User: An arginine sits beside a lysine on a loop of RusA, the crossover junction endodeoxyribonuclease, and an antibody Fv is modelled against that site.
The target sequence is: MSDYLEIALPYPPSVNHYWRHTKAGTHYISREGKAFRAKVLNICKQFDPFNGAVKIQIYVYYPDNRSRDPDNLQKALFDALTASGLIKDDNNKIIKDYRVVGMDEIRKGGMVVIKIKGLDDA
The starting Fv is: VH: QVQLVQSGAEVRKPGASVTVSCKTSGYTTADYYIVWVRQAPGQGLEWMGVIQVEDGKTYFAQKFKGRVTLTRDTSTSTVFMELSSLRSDDTAIYYCARATDFDNDEDLMIMVFFWGQGTLVTVSS VL: DIVMTQSPLSLPVTPGEAASISCRSSQSFSASNLPDDSDWYLQKPGQSPQLLIYLLFILHTGVPHRFSGSGSGTEFTLKISRVEAEDVGVYYCMQSSIPTTFGQGTKVEIK

Predicted complex (target, then binder):
Amino acid sequence: MSDYLEIALPYPPSVNHYWRHTKAGTHYISREGKAFRAKVLNICKQFDPFNGAVKIQIYVYYPDNRSRDPDNLQKALFDALTASGLIKDDNNKIIKDYRVVGMDEIRKGGMVVIKIKGLDDA
Amino acid sequence: QVQLVQSGAEVRKPGASVTVSCKTSGYTTADYYIVWVRQAPGQGLEWMGVIQVEDGKTYFAQKFKGRVTLTRDTSTSTVFMELSSLRSDDTAIYYCARATDFDNDEDLMIMVFFWGQGTLVTVSS
Amino acid sequence: DIVMTQSPLSLPVTPGEAASISCRSSQSFSASNLPDDSDWYLQKPGQSPQLLIYLLFILHTGVPHRFSGSGSGTEFTLKISRVEAEDVGVYYCMQSSIPTTFGQGTKVEIK
């Protein structure tokens, strides 16, 4: 039996809009990125965190029919999930397995549905 | 885990006021909303209003504007709903519920995940 | 205010049969960049309401997959593919914009 936690989240900003660069060459989270992170925090704090490795399925409802790079939104999503505390980190020791499914249905404003399952500890 | 615990049942006469409290237990550090919904005996759910806990902003159903006051005490994680000028048809179970906003803009799209146990308010002469 | 109209208001069902509840809003209610969505709640006898479906079709964690939600424009539908005894209670649709409004409720009971 699958124990997936299923959560709908707002559509993540693109990587180019999540991070900003200073003239000094440093990177920082943009206003759009901060807003997204805050929404993910508010939604995900309602659920018990995962303490170990996870498997994640990401179902993407695109906001329009424009062509998009399919890996454009995972970085923002995983950063926000980590910042929310729902998962411990977004490295290969925590996120063991993930897949992204682009849905055919267009939805105004877009959204993502994630399904997260804890993996057994050794 | 989040729990909402409401104050106990109240009995009032017509013309009086009543205050129902709603205490959130469990940790929260972010914006959240407390929604108030009532249900008269044998009737459906009726939305009354919402308070944004962080800044105290409120929004009310038109029917209750002028009679409902929502306040919060962030030090105790408690929200208060006061209904004034009570009438016998205000007899109902009053629920608080914890909600979050899904929209990234200032437009509110409220999703309600947790409900309190309800508080019976009886208004009789 | 946005009026949410449910049909039917009473729905006796035989266990194992499908059930369908309709909800219609009096007008579009979301901001222009957002879809019109209905959320669905179940209130079992003697209990507080509980969330079943949000954002039109997303099942709340722990809700059985026999429940589904759908909608187009201002028309929304909750379906139960195979009703079980534990599904009895009153189902409410809700539009989530401010001010929020509920439908009248649909009482589902075993006949």
How do they meet?

Expert: That arginine, Arg107, forms a salt bridge with LC Asp37. The light chain also covers the strand residues Ala8 and Met111, while the heavy chain lies along the helix carrying Lys39 to Gln46. Residues marked HC or LC belong to the binder's heavy or light chain, each numbered sequentially, and all others are the target's. Every structure and outcome here is computed, not measured.

User: Does glutamate in place of HC Asn104, with aspartate in place of LC Leu56, strengthen the hold?

Expert: No, predicted binding gets much weaker. HC Asn104 only skims the surface around Pro10 and Lys39, and LC Leu56 has no lasting contact. The variant has no reliable pose, so contacts leave the loss unexplained.

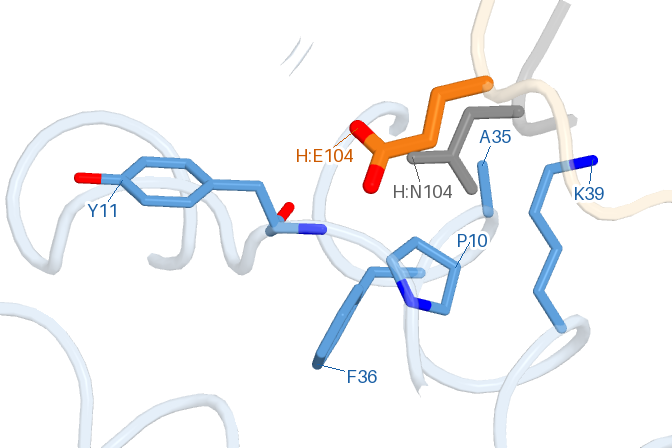
Glutamate in place of HC Asn104 near Pro10, Tyr11 and Lys39, with the old side chain gray, the new orange and target residues blue. Throughout, dashed lines are the polar contacts of just the one model drawn; only those that persist from model to model count as bonds in the text.

User: Is valine in place of HC Phe113, with glycine in place of LC Asn33, an improvement?

Expert: No, it's a large predicted step backward, with no settled pose. The HC Phe113 ring rests on Gln46, which valine may be too short to reach. Glycine could also loosen the loop beside Lys108 and Gly109.

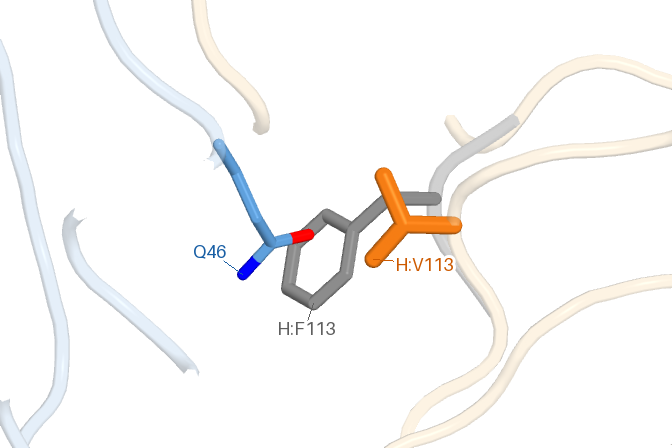
Valine in place of HC Phe113, beside Gln46.

User: With methionine in place of LC Leu34 and leucine in place of LC Tyr54, would binding get stronger?

Expert: No, it is predicted to weaken sharply, and the placement becomes uncertain. LC Leu34 merely brushes Lys108, but LC Tyr54 covers Ala8 and hydrogen-bonds to its backbone. Leucine's side chain cannot make that bond, a plausible cost.

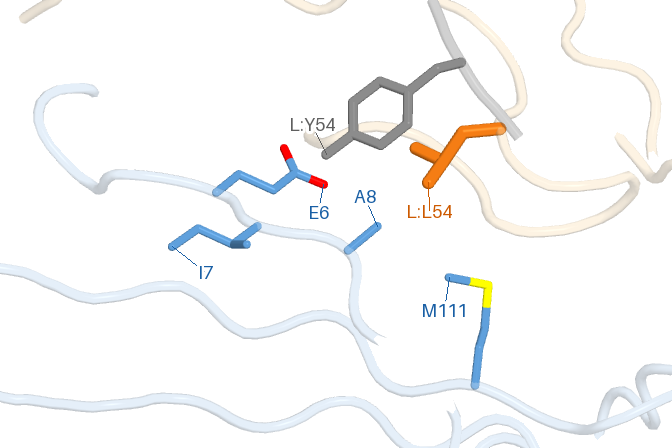
Leucine in place of LC Tyr54, near Ile7 and Ala8.

User: Do lysine in place of LC Ser32 and leucine in place of LC Phe57 strengthen binding?

Expert: Yes, they strengthen predicted binding, and this becomes the current lead. LC Lys32 keeps the backbone hydrogen bond to Lys108, while LC Leu57 stays against Tyr61 but leaves Met111. HC Phe113 loses Gln46, yet HC Gln1 and HC Val2 gain hydrogen bonds to Asp48 and Gln46. A smaller side chain may let the Fv settle differently, though neither edit is isolated.

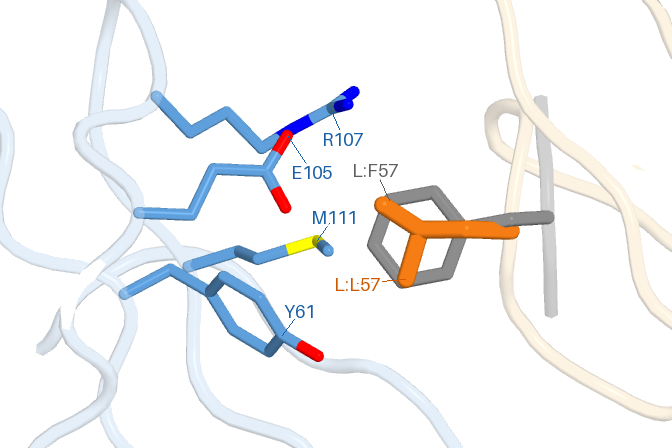
Leucine in place of LC Phe57, near Tyr61 and Met111.

User: Do asparagine in place of HC Thr100 and arginine in place of LC Ile58 improve on the current lead?

Expert: No, they're a big step backward in prediction, with no dependable pose. HC Thr100 touches Asn42 and Ile43 and hydrogen-bonds to Gln46. LC Ile58 fits against Ala8, Met111 and Val113, a nonpolar patch probably unsuited to a long, charged side chain.

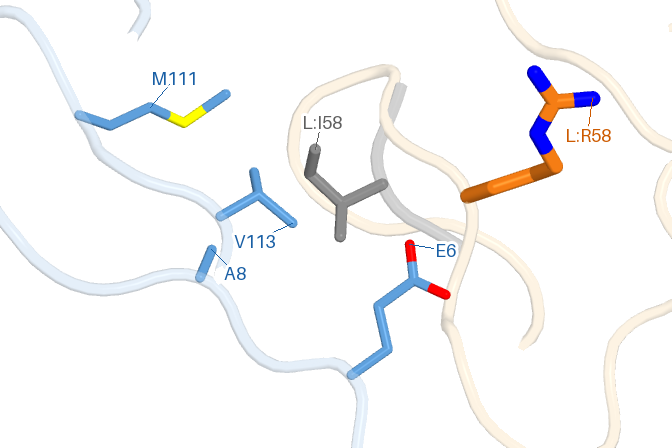
Arginine in place of LC Ile58, laid onto the earlier pose near Ala8, Met111 and Val113.

User: If the binder carried phenylalanine in place of HC Tyr32, alanine in place of LC Ser30 and serine in place of LC Ala31, would it bind more strongly?

Expert: Yes, much more strongly by prediction, so all three carry forward in the current lead. LC Ser31 makes a backbone hydrogen bond with Lys108, which the alanine only grazed, and LC Ala30 edges toward that lysine. HC position 32 stays off the target. HC Ala30 gains Lys45, while HC Asp31 loses some contact with Asn42. A better-seated light-chain loop may help, but the credit cannot be divided.

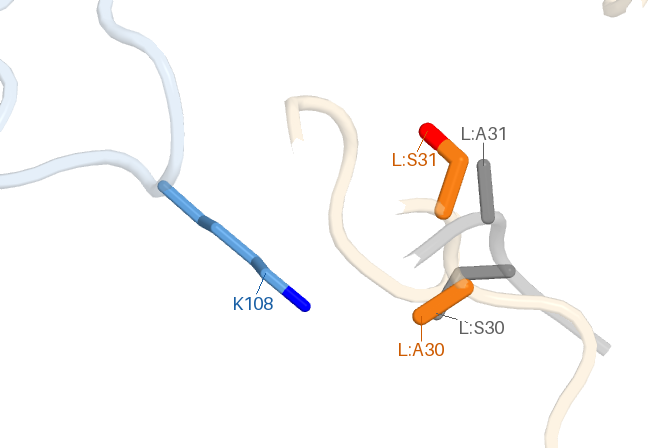
Serine in place of LC Ala31 and alanine in place of LC Ser30, beside Lys108.

User: Do threonine in place of LC Ile58 and arginine in place of LC Leu59 tighten the hold?

Expert: No, predicted binding stays roughly where it was, so neither is kept. Threonine, branched like isoleucine, retains Ala8 and Val113, while LC Leu55 and LC Leu57 take over Met111. LC position 59 hardly reaches Glu6 either way. HC Asp101 and HC Asp103 lose their bonds to Lys39, perhaps offset by the new packing.

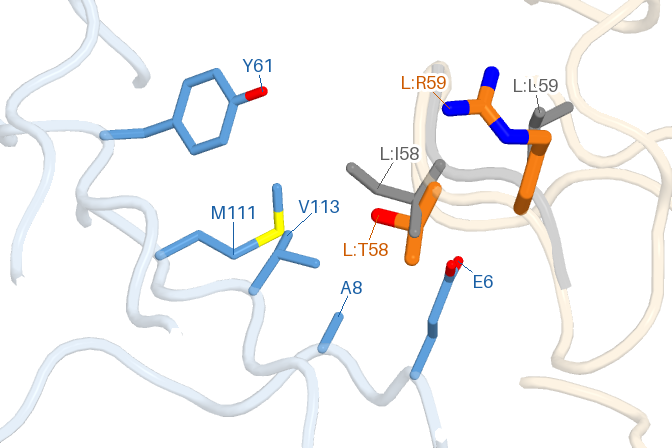
Threonine in place of LC Ile58 and arginine in place of LC Leu59, near Glu6, Ala8 and Val113.

User: Is a variant with histidine in place of HC Thr100, tyrosine in place of HC Phe114 and valine in place of LC Leu55 an improvement?

Expert: No, it's a major predicted setback, without a trustworthy pose. HC Thr100 nestles against Ile43 and Gln46, and HC Phe114 against Gln46 and Phe47, so added bulk may crowd the helix end. LC Leu55 has only glancing contacts.

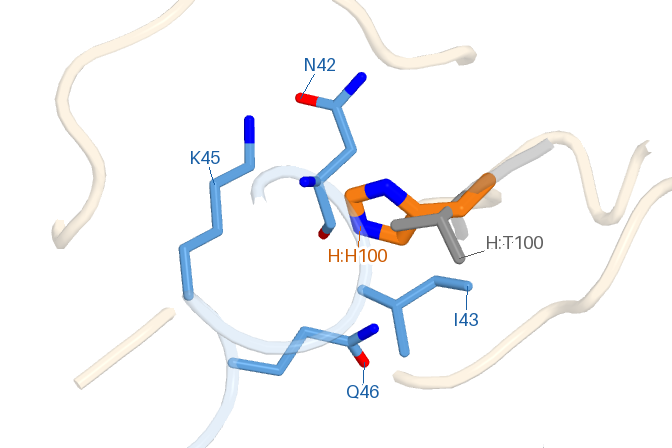
Histidine in place of HC Thr100, near Ile43 and Gln46.

User: Would arginine in place of HC Asp31 and glutamine in place of HC Phe102 make binding stronger?

Expert: No, it is expected to weaken greatly instead. HC Arg31 preserves the backbone hydrogen bond to Asn42. But where HC Phe102 presses into Ala8, Leu9, Pro10 and Ile43, polar glutamine scarcely meets them, making lost hydrophobic packing the likelier cause.

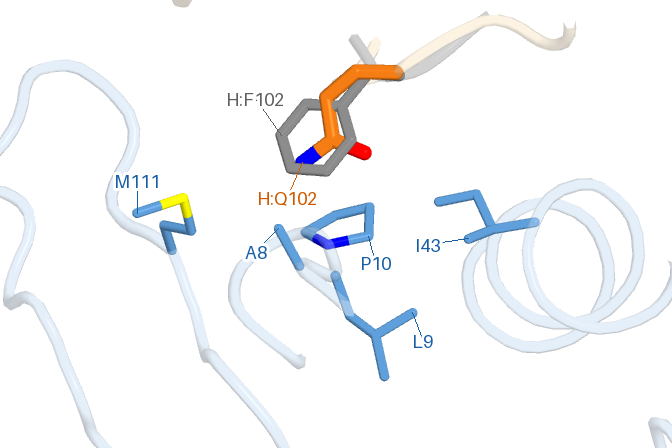
Glutamine in place of HC Phe102, near Ala8, Leu9, Pro10 and Ile43.

User: Do tyrosine in place of LC Lys32 and isoleucine in place of LC Leu57 strengthen binding?

Expert: No, modelled binding gets far weaker. LC position 32 still just brushes Lys108, and isoleucine adds Met111 to the Tyr61 contact, so local contacts don't explain it. Farther away, HC Val2 loses its bond to Gln46 and HC Phe113 leaves Ile7.

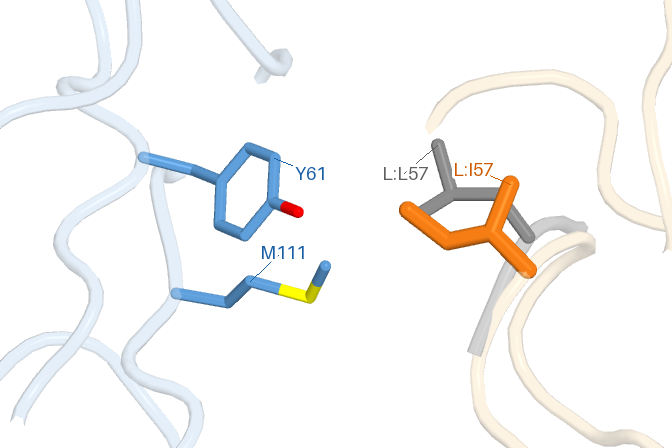
Isoleucine in place of LC Leu57, near Tyr61 and Met111.

User: Are tyrosine in place of HC Thr29, leucine in place of HC Phe114 and glutamine in place of LC Pro35 an improvement?

Expert: No, they're a long step backward in prediction. HC Tyr29 gains packing against Leu41, and LC Gln35 trades proline's packing against Lys108 for a hydrogen bond to its backbone. But HC Leu114 drops Gln46 and Phe47, and the heavy chain's first residues let go, which may outweigh the gains.

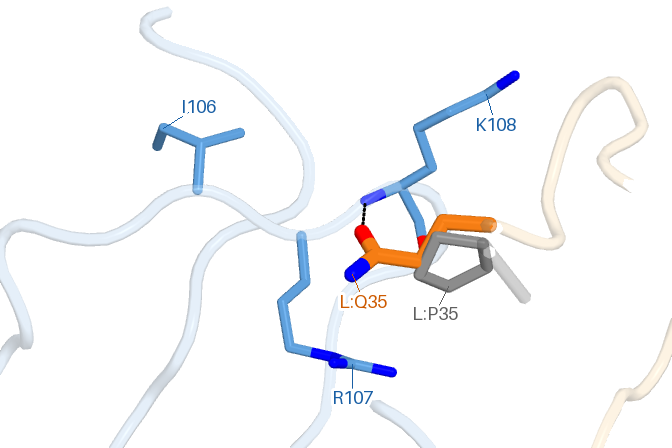
Glutamine in place of LC Pro35, beside Arg107 and Lys108.

User: With isoleucine in place of HC Thr29, tyrosine in place of HC Asp31 and aspartate in place of LC Asn33, would binding get stronger?

Expert: No, it would weaken greatly in the model. LC Asp33 gains a backbone hydrogen bond with Gly109, but HC Ile29 drifts off the target and HC Tyr31 swaps the Asn42 bond for contact with Ala38. HC Gln1 and HC Val2 detach too, suggesting a poorer fit along the helix.

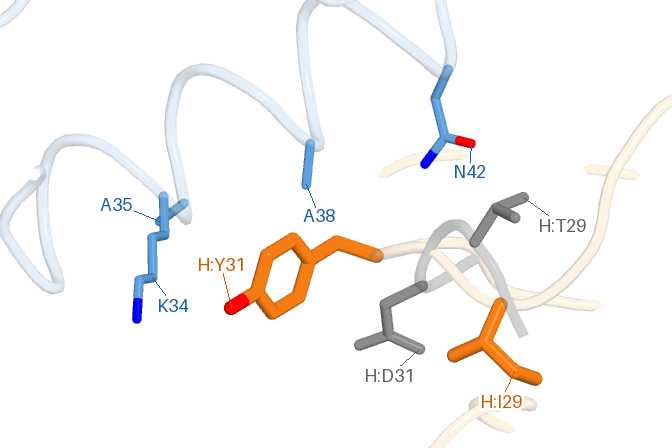
Tyrosine in place of HC Asp31 and isoleucine in place of HC Thr29 near Ala38 and Asn42, with the old binder laid onto the new pose.

User: Does the hold strengthen with glutamine in place of HC Thr100, aspartate in place of LC Pro35 and glutamine in place of LC Leu55?

Expert: No, predicted binding gets weaker. LC Asp35 forms a salt bridge with Lys108, and LC Gln55 hydrogen-bonds to Arg107, both suiting that basic loop. But the pose shifts, HC Gln100 leaves Ile43 and Gln46 for Phe47 and the Glu6 backbone, and the heavy chain's first residues come away. The new polar bonds apparently don't compensate.

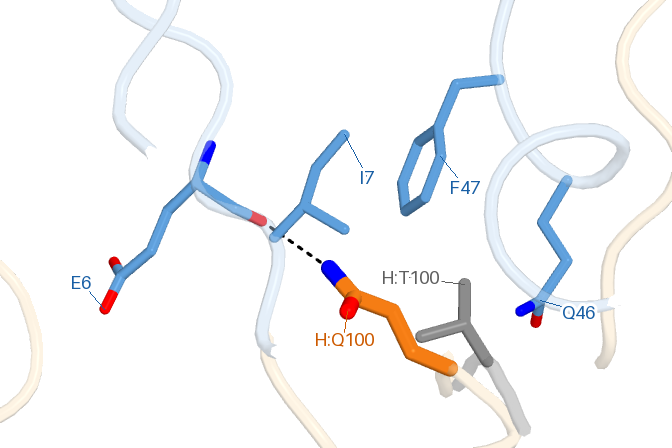
Glutamine in place of HC Thr100 near Glu6, Gln46 and Phe47, with the old binder laid onto the new pose.

User: Do tryptophan in place of LC Asp37 and leucine in place of LC His60 improve on the current lead?

Expert: No, the prediction is far worse. The Fv shifts, with LC Trp37 against Met111 and LC Leu60 against Gln46, where the histidine only grazed Phe47. Neutral tryptophan gives up the Arg107 salt bridge, which may help position the light chain.

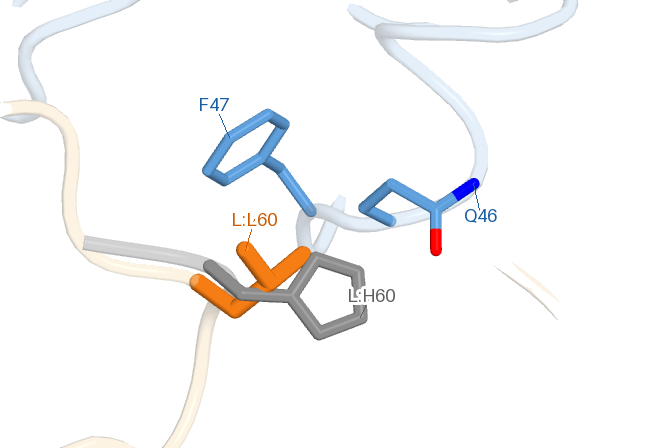
Leucine in place of LC His60 near Gln46 and Phe47, with the old binder laid onto the new pose.

User: Would phenylalanine in place of HC Thr29 and serine in place of LC Asp37 make binding stronger?

Expert: No, computed binding falls steeply, and no clear pose emerges. HC Thr29 only skims Leu41 and Lys45. Serine, like tryptophan, cannot form a salt bridge with Arg107, suggesting that charge matters here, although every variant enlarging HC Thr29 also fares badly.

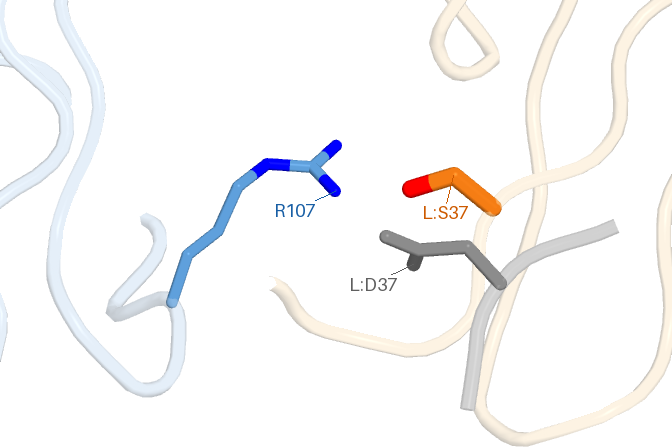
Serine in place of LC Asp37, beside Arg107.

User: Do glycine in place of LC Asn33 and proline in place of LC Leu56 strengthen binding?

Expert: No, predicted binding gets much weaker, with the placement unresolved. The original residues only brush the loop from Arg107 to Gly109. Glycine frees a backbone and proline constrains it, so altered loop shapes may be responsible.

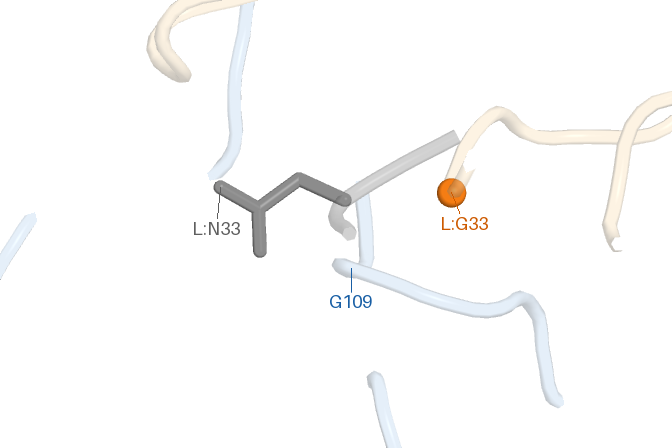
Glycine in place of LC Asn33, laid onto the earlier pose near Gly109.

User: Which design is best overall?

Expert: The lead from the sixth trial, carrying HC Phe32, LC Ala30, LC Ser31, LC Lys32 and LC Leu57. It is predicted to bind far better than the start, with moderate confidence in its interface.
Its sequence is: VH: QVQLVQSGAEVRKPGASVTVSCKTSGYTTADFYIVWVRQAPGQGLEWMGVIQVEDGKTYFAQKFKGRVTLTRDTSTSTVFMELSSLRSDDTAIYYCARATDFDNDEDLMIMVFFWGQGTLVTVSS VL: DIVMTQSPLSLPVTPGEAASISCRSSQSFASKNLPDDSDWYLQKPGQSPQLLIYLLLILHTGVPHRFSGSGSGTEFTLKISRVEAEDVGVYYCMQSSIPTTFGQGTKVEIK

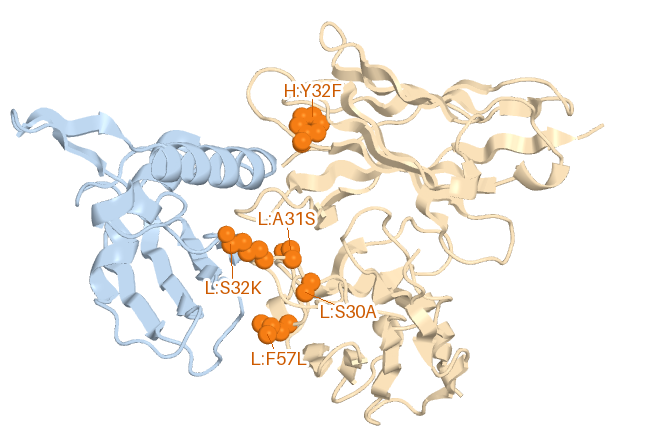
The whole final complex, with the target pale blue, the binder pale orange and side chains that differ from the start as orange spheres.

User: What does this target want from a binder?

Expert: Since every trial combines edits, each preference is an inference. At the basic loop, the predictions favor acidic LC Asp37 facing Arg107, with small LC Ser31 and LC Pro35 beside Lys108. Over the strands, they favor LC Tyr54 bonding to the Ala8 backbone, leucine at LC 57 against Tyr61, and a compact, branched side chain at LC 58. Along the helix, they favor small HC Thr100 and aromatic rings at HC 102, 113 and 114, covering Pro10, Ile43, Gln46 and Phe47.

They disfavor removing the charge opposite Arg107, putting polar or charged bulk on the nonpolar patches, enlarging HC Thr29 or HC Thr100, and adding glycine or proline at LC 33 or 56.